The antibody fragment followed here covers a largely helical, acid-rich face of the YueH-like protein from Jeotgalicoccus meleagridis, along with a neighbouring strand region and short loops. All structures and outcomes are model predictions, so experiments might tell a different story.

Target sequence: MKTASLKINNTLSTVYIMDYDNSYIISIPDITFSMKVNQEVTEEELFEEVVMYLFAFMDQDESEAASSIICSAIREI

Starting heavy and light variable domains: VH: QVQLVQSGAEVKKPGSSVKVSCKASGYTFTDYAIHWVRQAPGQGLEWIGYIDPYFEHIEYNQKFKDKATITADESTNTAYMELSSLRSEDTAVYYCARSQNGFDYWGQGTLVTVSS VL: DIQMTQSPSTLSASVGDRVTITCSASSSRRFTHWYQQKPGKAPKLLIYTTSNLQSGVPARFSGSGSGTEFTLTISSLQPDDFATYYCHQGGYKSKTFGQGTKVEVK

The two are predicted to dock like this:
């Protein structure tokens, strides 16, 4: 299980990334967020999909910044 | 009150490097990302990359990943961008900008001229 | 990489005209930002997230759009509005600006 730190509403939050079947489960408990993404997507596809789901919780620029950190963390897996 | 002040104009020879500074004031430096944008003479705006100084997270436009190096010094509230292996087509005004929703505050720009 | 194409490239207008600038993306985008730039000056944020007016920007500016098409509208052009306008979008390792639209006096 991989973790990274995010800044959400000026507060540090932890994102948890779990390898599950042929997918990643990306979870941010502090905001009750979870999503599932296929491991075979490109990093660009991952970025855009994470942005799409995070947008319900934050603005676009915040979503893109968070998605970039998540992509970086997954790259290290 | 928020202000981004950039270093002065530079004239450089091809093959050399330049480091542009961007000193922030009027806000908590680590709360916002700093982006770099260039504008060649008579041309539009081109995004180079950014740094989030809290996490020291850096992203580059793929076009500039081997040209630009972006850093920040939290102790002096200053972001930097170094351009290497300068060529004449790197002649441009280079801006830093603070990001929240869009680029809400910009530096005054730094002209970098690359000529023989 | 996302391409942003602005239309028109140059627009001649008179004070009082309604001006509309279009920004087309090569693929569907969620939002765009709009900037104004005058010669020798840094760009200035006008509209963020498609339709939100930045603090201190006159109410005659407005933005709209979705998908691949976004617009900036100036309801009644003022002398201070002659400038170049850029749309801008985020994205994966590329945050693309449109090529610019110069609004100039007729």
């Amino acid at each position: 299980m991989k973790t990274a730190s995010l800044k959400i509403n000026n507060t540090l939050s932890t994102v948890y990334i779990m390898d599950y079947d042929n997918s990643y489960i990306i979870s941010i408990p502090d905001i009750t967020f979870s999503m599932k993404v296929n491991q075979e997507v490109t990093e660009e596809e991952l970025f855009e999909e994470v942005v799409m789901y995070l947008f319900a919780f934050m603005d676009q620029d915040e979503s893109e910044a968070a998605s970039s950190i998540i992509c970086s963390a997954i790259r290290e897996i | 009150q928020v202000q981004l002040v950039q270093s002065g104009a530079e004239v450089k020879k091809p093959g050399s490097s330049v480091k542009v500074s961007c000193k922030a004031s009027g806000y908590t430096f680590t709360d916002y990302a700093i982006h770099w944008v260039r504008q060649a003479p008579g041309q539009g705006l081109e995004w180079i990359g950014y740094i989030d100084p809290y996490f020291e997270h850096i992203e580059y436009n793929q076009k500039f990943k081997d040209k630009a190096t972006i850093t920040a010094d939290e102790s002096t509230n200053t972001a930097y961008m170094e351009l290497s292996s300068l060529r004449s087509e790197d002649t441009a005004v280079y801006y830093c900008a603070r990001s929240q929703n869009g680029f809400d505050y910009w530096g005054q720009g730094t002209l970098v001229t690359v000529s023989s | 990489d996302i391409q942003m194409t602005q239309s028109p490239s140059t627009l001649s207008a008179s004070v009082g005209d309604r001006v509309t600038i279009t920004c087309s993306a090569s693929s569907s985008r969620r939002f765009t930002h709009w900037y104004q730039q005058k010669p020798g000056k840094a760009p200035k944020l006008l509209i963020y997230t498609t339709s939100n007016l930045q603090s201190g920007v006159p109410a005659r500016f407005s933005g709209s759009g979705s998908g691949t098409e976004f617009t900036l509208t100036i309801s009644s052009l003022q002398p201070d509005d002659f400038a170049t306008y850029y749309c801008h979008q985020g994205g994966y390792k590329s945050k693309t600006f449109g090529q610019g639209t110069k609004v100039e006096v007729k």

Numbering runs sequentially along each chain. Antibody residues are labelled heavy-chain or light-chain, and the rest belong to the target. Each candidate is compared with the parent sequence, the best design so far.

## Heavy-chain D31E and G102R, light-chain Y92I

Heavy-chain Asp31 starts in a salt bridge with Lys7, and the heavy-chain Gly102 backbone hydrogen-bonds to Asp61. Light-chain Tyr92 bonds to Glu43 and rests against Glu44 and Phe47.

Changing all three seems to hurt predicted binding. The antibody adopts a different pose, with the new arginine pairing with Glu45 and the isoleucine only grazing Phe55. No single substitution can be blamed.

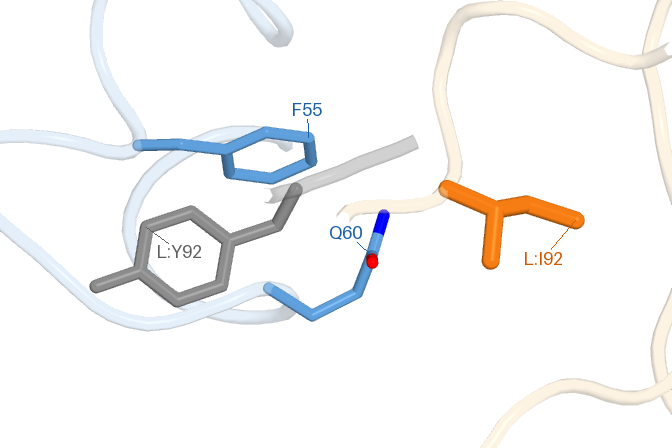
Light-chain Y92I near target Phe55 and Gln60, with the old binder overlaid on the new pose (old side chain gray, new orange, target blue). Here and below, any dashes link polar atoms that lie close in one sampled model; the text follows the consensus of the predictions, so the two can differ.

## Light-chain R30M, F31L and Y92R

Light-chain Arg30 brushes Gln60, light-chain Phe31 lies against Phe55 and Gln60, and light-chain Tyr92 covers Glu43, Glu44 and Phe47.

The predicted outcome is a steep decline in binding. No reliable pose emerges, so there are no new contacts to read. Removing two aromatic rings at once may cost too much packing.

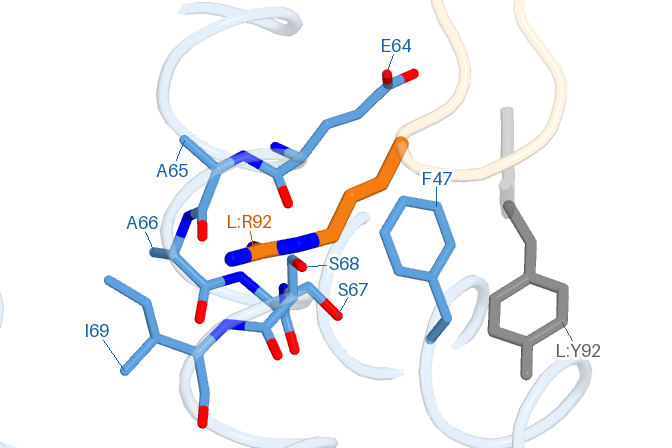
Light-chain Y92R overlaid on the earlier pose, near target Phe47, Glu64, Ser68 and Ile69.

## Heavy-chain H57F and Q100K

Heavy-chain His57, in CDR-H2, bonds to Ser68 and touches Ile69. Heavy-chain Gln100, in CDR-H3, skims Asp59 and Asp61.

When both substitutions enter the parent sequence, predicted binding improves, and they are carried forward. The phenylalanine gives up the hydrogen bond but spreads across Ser68, Ile69 and Ser72, while the lysine still only skims the aspartates. A more hydrophobic ring plausibly suits Ile69, though the added positive charge could also help.

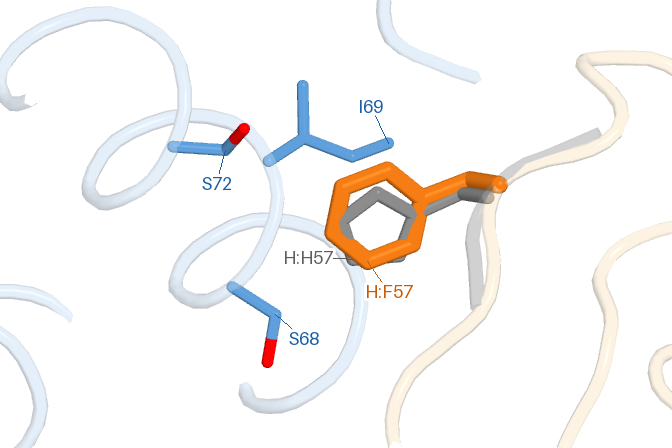
Heavy-chain H57F beside target Ser68, Ile69 and Ser72.

## Heavy-chain F55L, light-chain T32R and G90S

Heavy-chain Phe55 sits against Ser5, Leu6, Lys7, Leu12 and Ile69. Light-chain Thr32 has no lasting contact, and light-chain Gly90 just reaches Glu64.

Think of this trio as a large upgrade to predicted binding, and it becomes the parent sequence. The leucine keeps Leu6 and Lys7, the arginine finds no stable partner, and the serine hydrogen-bonds to Gln60 and Glu64. That small hydroxyl is an appealing explanation, but the three share the credit.

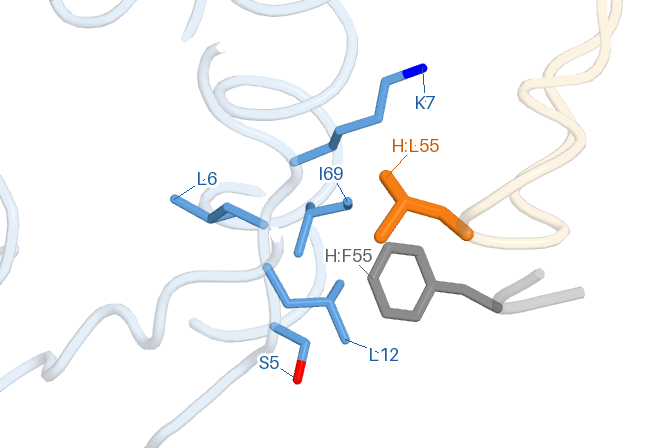
Heavy-chain F55L among target Ser5, Leu6, Lys7, Leu12 and Ile69.

## Heavy-chain H35Y and F57A

In the updated parent sequence, heavy-chain His35 bonds to Asp61, and heavy-chain Phe57 covers Ala65, Ser68 and Ile69.

The pair makes predicted binding weaker. Neither replacement keeps hold of the target. Alanine is probably too short to reach the helix, although the tyrosine may also contribute to the loss.

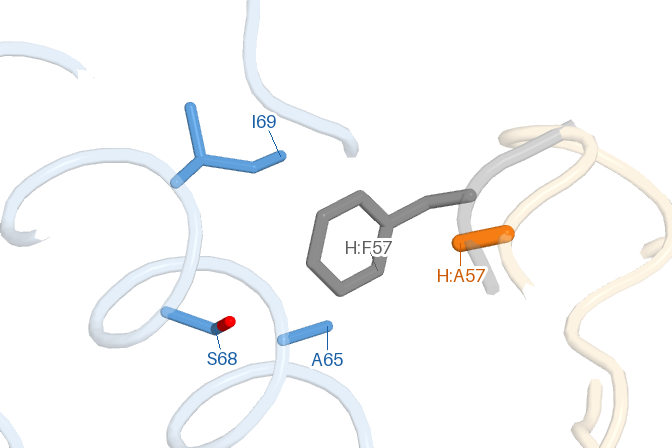
Heavy-chain F57A opposite target Ala65, Ser68 and Ile69.

## Heavy-chain A33W and S99R, light-chain R29G

Heavy-chain Ala33 lies at the edge of Asp61, which heavy-chain Ser99 hydrogen-bonds. Light-chain Arg29 forms salt bridges with Glu44 and Glu48.

These substitutions seem to diminish predicted affinity sharply. The tryptophan meets Asp61 and Ala65, and the new arginine pairs with Asp61 and Glu64, but the glycine contacts nothing. Crowding around Asp61, the lost light-chain salt bridges, or both may outweigh the gains.

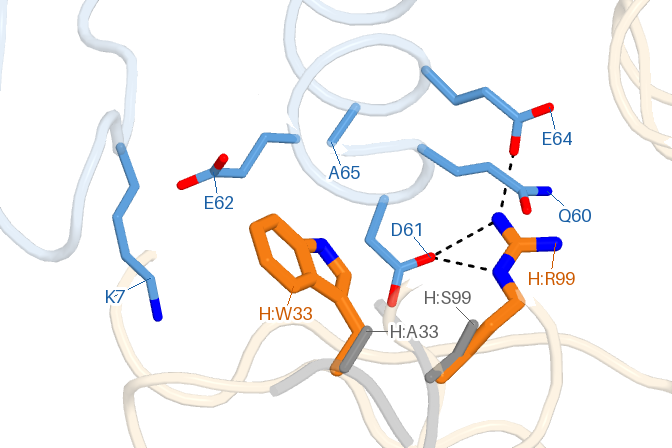
Heavy-chain S99R and A33W around target Gln60, Asp61, Glu64 and Ala65.

## Heavy-chain H35R and light-chain F31Y

Heavy-chain His35 bonds to Asp61, while light-chain Phe31 nestles among Val51, Phe55, Gln60 and Glu64.

The double change seems to hurt badly in the prediction. The arginine gains a salt bridge with Asp61, but the tyrosine retains only Gln60. Its hydroxyl may fit poorly in this partly hydrophobic spot, or the arginine may be too long for its site.

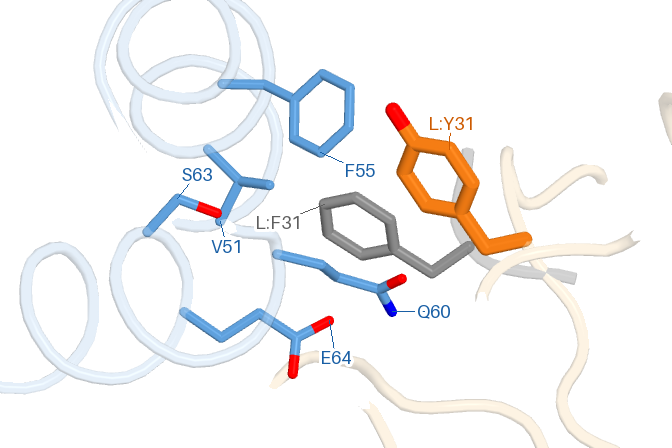
Light-chain F31Y near target Val51, Phe55, Gln60 and Glu64.

## Heavy-chain Y54S

Heavy-chain Tyr54 lays its ring over Lys7, Thr11 and Leu12.

With serine there, the computed outcome for binding is essentially no change, and the parent sequence stays. The serine hardly reaches Lys7 and Leu12, but heavy-chain Leu55 picks up Ser5 and Leu12, perhaps compensating for the missing ring.

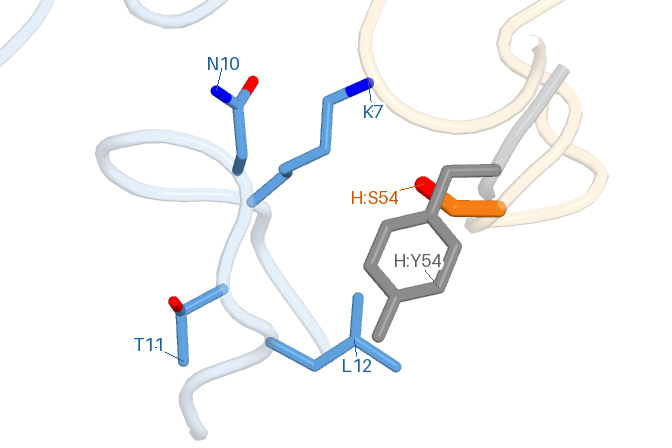
Heavy-chain Y54S beside target Lys7, Thr11 and Leu12.

## Heavy-chain S99F

Heavy-chain Ser99 offers a hydrogen bond to Asp61 from CDR-H3.

When S99F is introduced, modelled binding is greatly weakened. The ring presses on Gln60 and Asp61, and the bond from heavy-chain His35 to Asp61 disappears too. Since the earlier arginine also came with a large loss, this position likely needs to be small as well as polar.

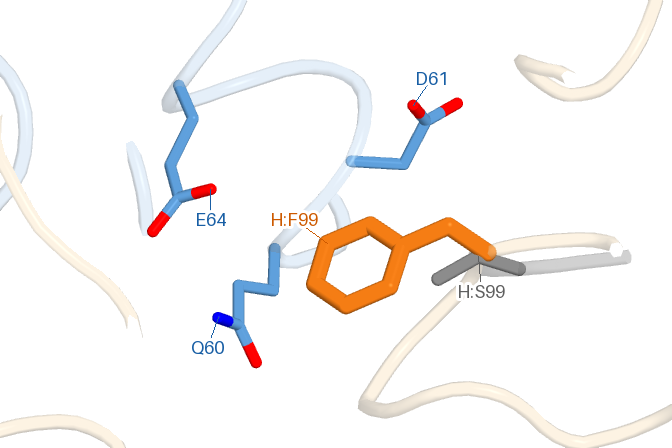
Heavy-chain S99F against target Gln60, Asp61 and Glu64.

## Heavy-chain Y32A and light-chain F31M

Heavy-chain Tyr32 makes glancing contact with Lys7. Light-chain Phe31 fills the space by Val51, Phe55, Gln60 and Glu64.

Think of the pair as a downgrade to predicted binding. The alanine remains peripheral, while the methionine keeps Phe55 and Gln60 but loses Val51 and Glu64. A flexible chain may fill this space less well than a flat ring, though the alanine's effect cannot be separated.

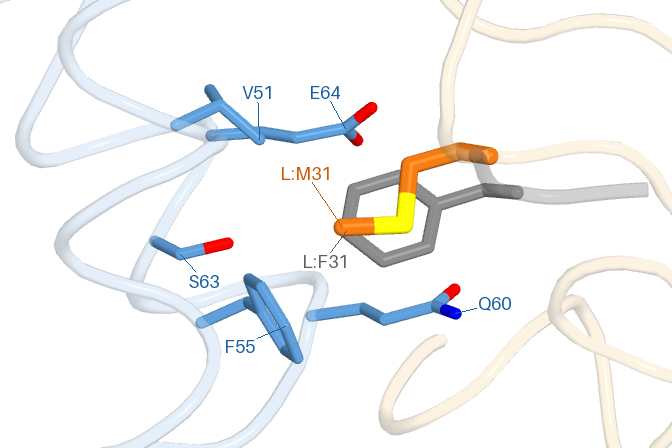
Light-chain F31M near target Val51, Phe55, Gln60 and Glu64.

## Light-chain H33L

Light-chain His33, in CDR-L1, now hydrogen-bonds to Gln60.

H33L makes predicted binding little different and is not kept. Leucine cannot form that bond and only brushes Gln60, while heavy-chain Asn101 settles against it. The histidine's bond appears dispensable.

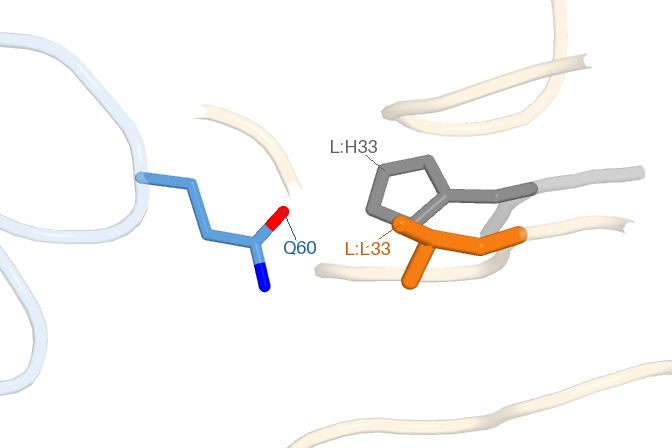
Light-chain H33L beside target Gln60.

## Light-chain G91P

Light-chain Gly91 sits in CDR-L3, on the fringe of Phe47, Glu48 and Glu64.

G91P seems to leave predicted affinity intact, so the parent sequence stands. Proline makes similarly faint contact with Phe47 and Glu48. The loop apparently tolerates a more constrained backbone without benefiting from it.

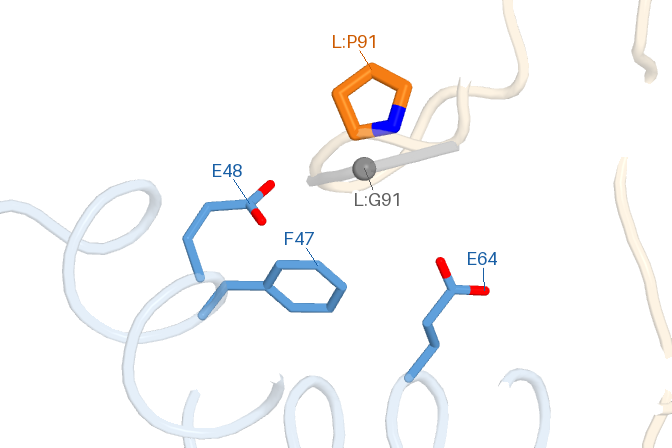
Light-chain G91P near target Phe47, Glu48 and Glu64.

## Heavy-chain K100I

By now, heavy-chain Lys100 forms a salt bridge with Asp59 and a hydrogen bond with Asn10, and its backbone bonds to those of Gln60 and Asp61.

The K100I change seems to do almost nothing to modelled binding, and the lysine stays. Isoleucine still touches Asp59 and keeps the backbone bond to Asp61, while heavy-chain Asn101 gains a bond to Asp59. Charge looks optional here, hinting that H57F drove the earlier gain.

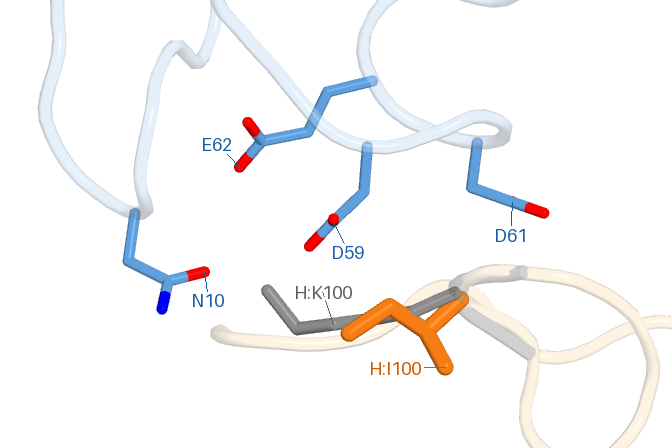
Heavy-chain K100I near target Asn10, Asp59 and Asp61.

## Heavy-chain L55G

Heavy-chain Leu55 leans on Leu6 and Lys7 in the target's strand.

With glycine in its place, the predicted outcome is a decline in binding. The position loses touch with the target, and its CDR-H2 neighbours lose contacts with Thr11, Ser68 and Ile69. A hydrophobic side chain here probably helps seat the whole loop.

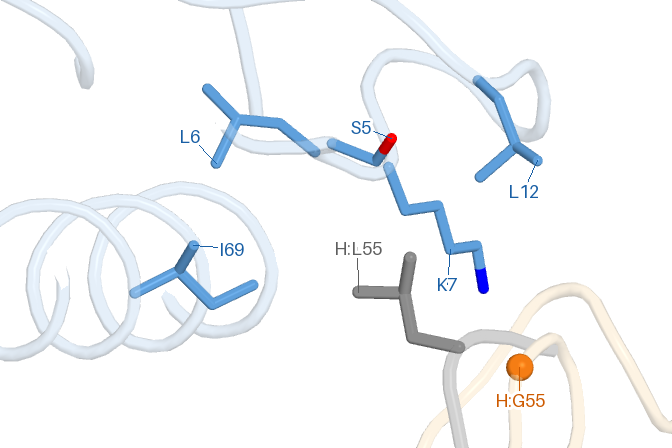
Heavy-chain L55G opposite target Ser5, Leu6, Lys7, Leu12 and Ile69.

## Heavy-chain F57A and S99R, light-chain S90F

Heavy-chain Phe57 covers Ala65, Ser68 and Ile69. Heavy-chain Ser99 bonds to Asp61, and light-chain Ser90 to Gln60 and Glu64.

When all three are replaced, predicted binding is severely weakened, and no dependable pose is found. Putting bulk where two small serines sat while removing a packing ring could well disrupt the fit, but their shares are unknown.

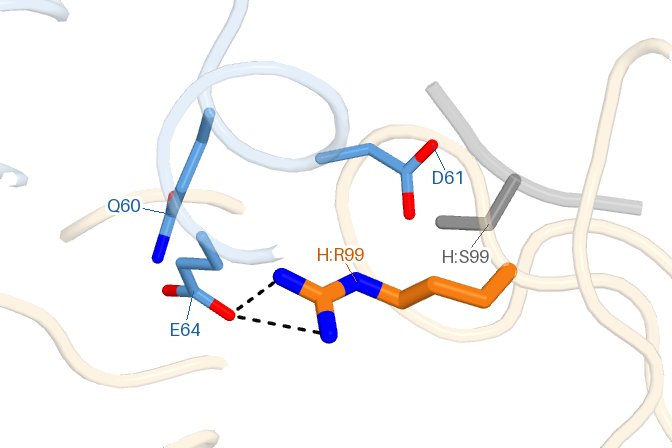
Heavy-chain S99R with target Gln60, Asp61 and Glu64.

## Light-chain Y92N

Light-chain Tyr92 bonds to Glu43, rests on Glu43, Glu44 and Phe47, and reaches Glu48 with a backbone hydrogen bond.

Think of Y92N as a step down in predicted binding. Asparagine bonds to Glu43 and Ser68 and still touches Phe47, but loses the packing against the glutamates. The ring's breadth probably matters, consistent with the earlier candidates carrying isoleucine or arginine here.

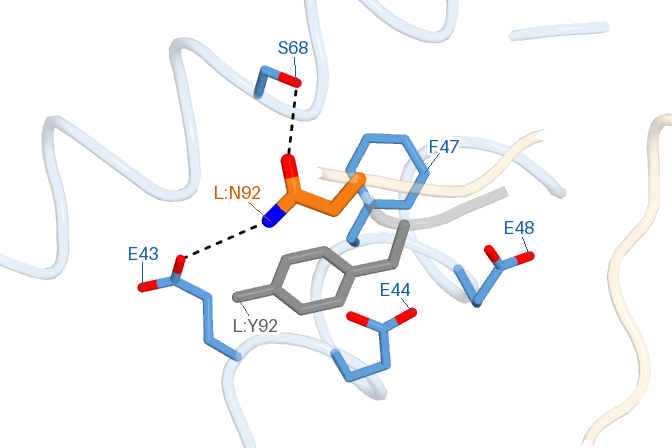
Light-chain Y92N among target Glu43, Glu44, Phe47, Glu48 and Ser68.

## Heavy-chain D52E

Heavy-chain Asp52 lies against Lys7 and forms a salt bridge with it.

D52E makes predicted binding stronger and joins the parent sequence. Surprisingly, the glutamate keeps the packing but not the salt bridge. Heavy-chain Ala33 gains a backbone bond to Asp61, and heavy-chain Tyr54 bonds to the Leu12 backbone, while the bond from heavy-chain His35 to Asp61 goes. The longer side chain may let the loops settle better, but the contacts give no clear explanation.

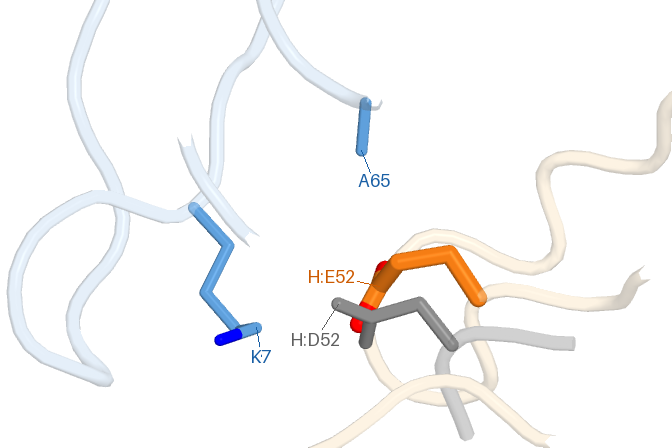
Heavy-chain D52E near target Lys7 and Ala65.

## Heavy-chain F57Y and light-chain R30G

Heavy-chain Phe57 rests on Ser68 and Ile69, and light-chain Arg30 now lies along Met52 and Phe55.

These substitutions seem to diminish predicted affinity. The tyrosine preserves the ring's contacts, whereas the glycine makes none, and light-chain Arg29 loses its salt bridge with Glu44. Losing the arginine's long side chain is the likelier cause, though it is not tested alone.

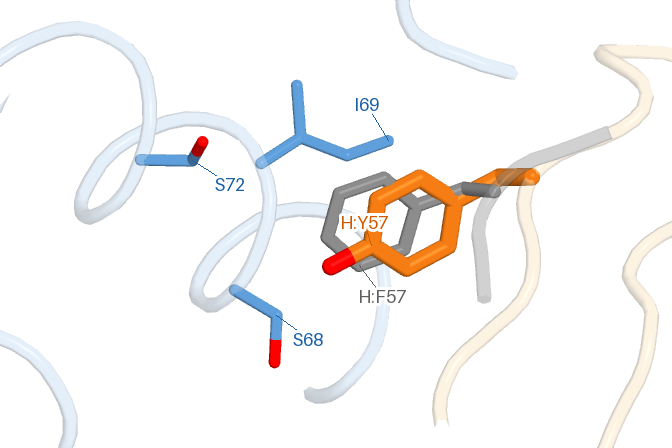
Heavy-chain F57Y beside target Ser68, Ile69 and Ser72.

## What this target wants

The best design overall carries heavy-chain D52E, F55L, H57F and Q100K with light-chain T32R and G90S. It has a confidently modelled interface and is predicted to bind far better than the starting antibody.

Final sequences: VH: QVQLVQSGAEVKKPGSSVKVSCKASGYTFTDYAIHWVRQAPGQGLEWIGYIEPYLEFIEYNQKFKDKATITADESTNTAYMELSSLRSEDTAVYYCARSKNGFDYWGQGTLVTVSS VL: DIQMTQSPSTLSASVGDRVTITCSASSSRRFRHWYQQKPGKAPKLLIYTTSNLQSGVPARFSGSGSGTEFTLTISSLQPDDFATYYCHQSGYKSKTFGQGTKVEVK

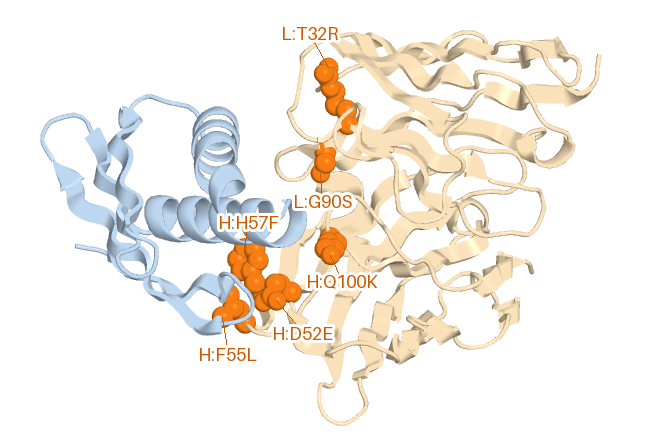
The final complex, with the target pale blue, the binder pale orange and side chains that differ from the start as orange spheres.

Around the target's Gln60, Asp61 and Glu64, the predictions favor small hydrogen-bonding side chains. The case is clearest for heavy-chain Ser99, and light-chain Ser90 fits the same pattern.

The surrounding surfaces favor packing: heavy-chain Leu55 on the strand, heavy-chain Phe57 over Ile69, light-chain Phe31 by Val51 and Phe55, and light-chain Tyr92 across Glu43 and Phe47. Of these, only the leucine and tyrosine are supported by single substitutions. Glutamate is preferred to aspartate at heavy-chain position 52, beside Lys7. Light-chain Arg29, facing Glu44 and Glu48, and light-chain Arg30, along Met52 and Phe55, also look worth keeping. Heavy-chain positions 54 and 100 and light-chain positions 33 and 91 each tolerate a very different residue.

The predictions argue against trimming the main packing side chains or putting bulk next to Asp61. Even on this acidic surface, candidates that add an arginine salt bridge there fare much worse in the model, suggesting that matching charge helps only when the side chain also fits.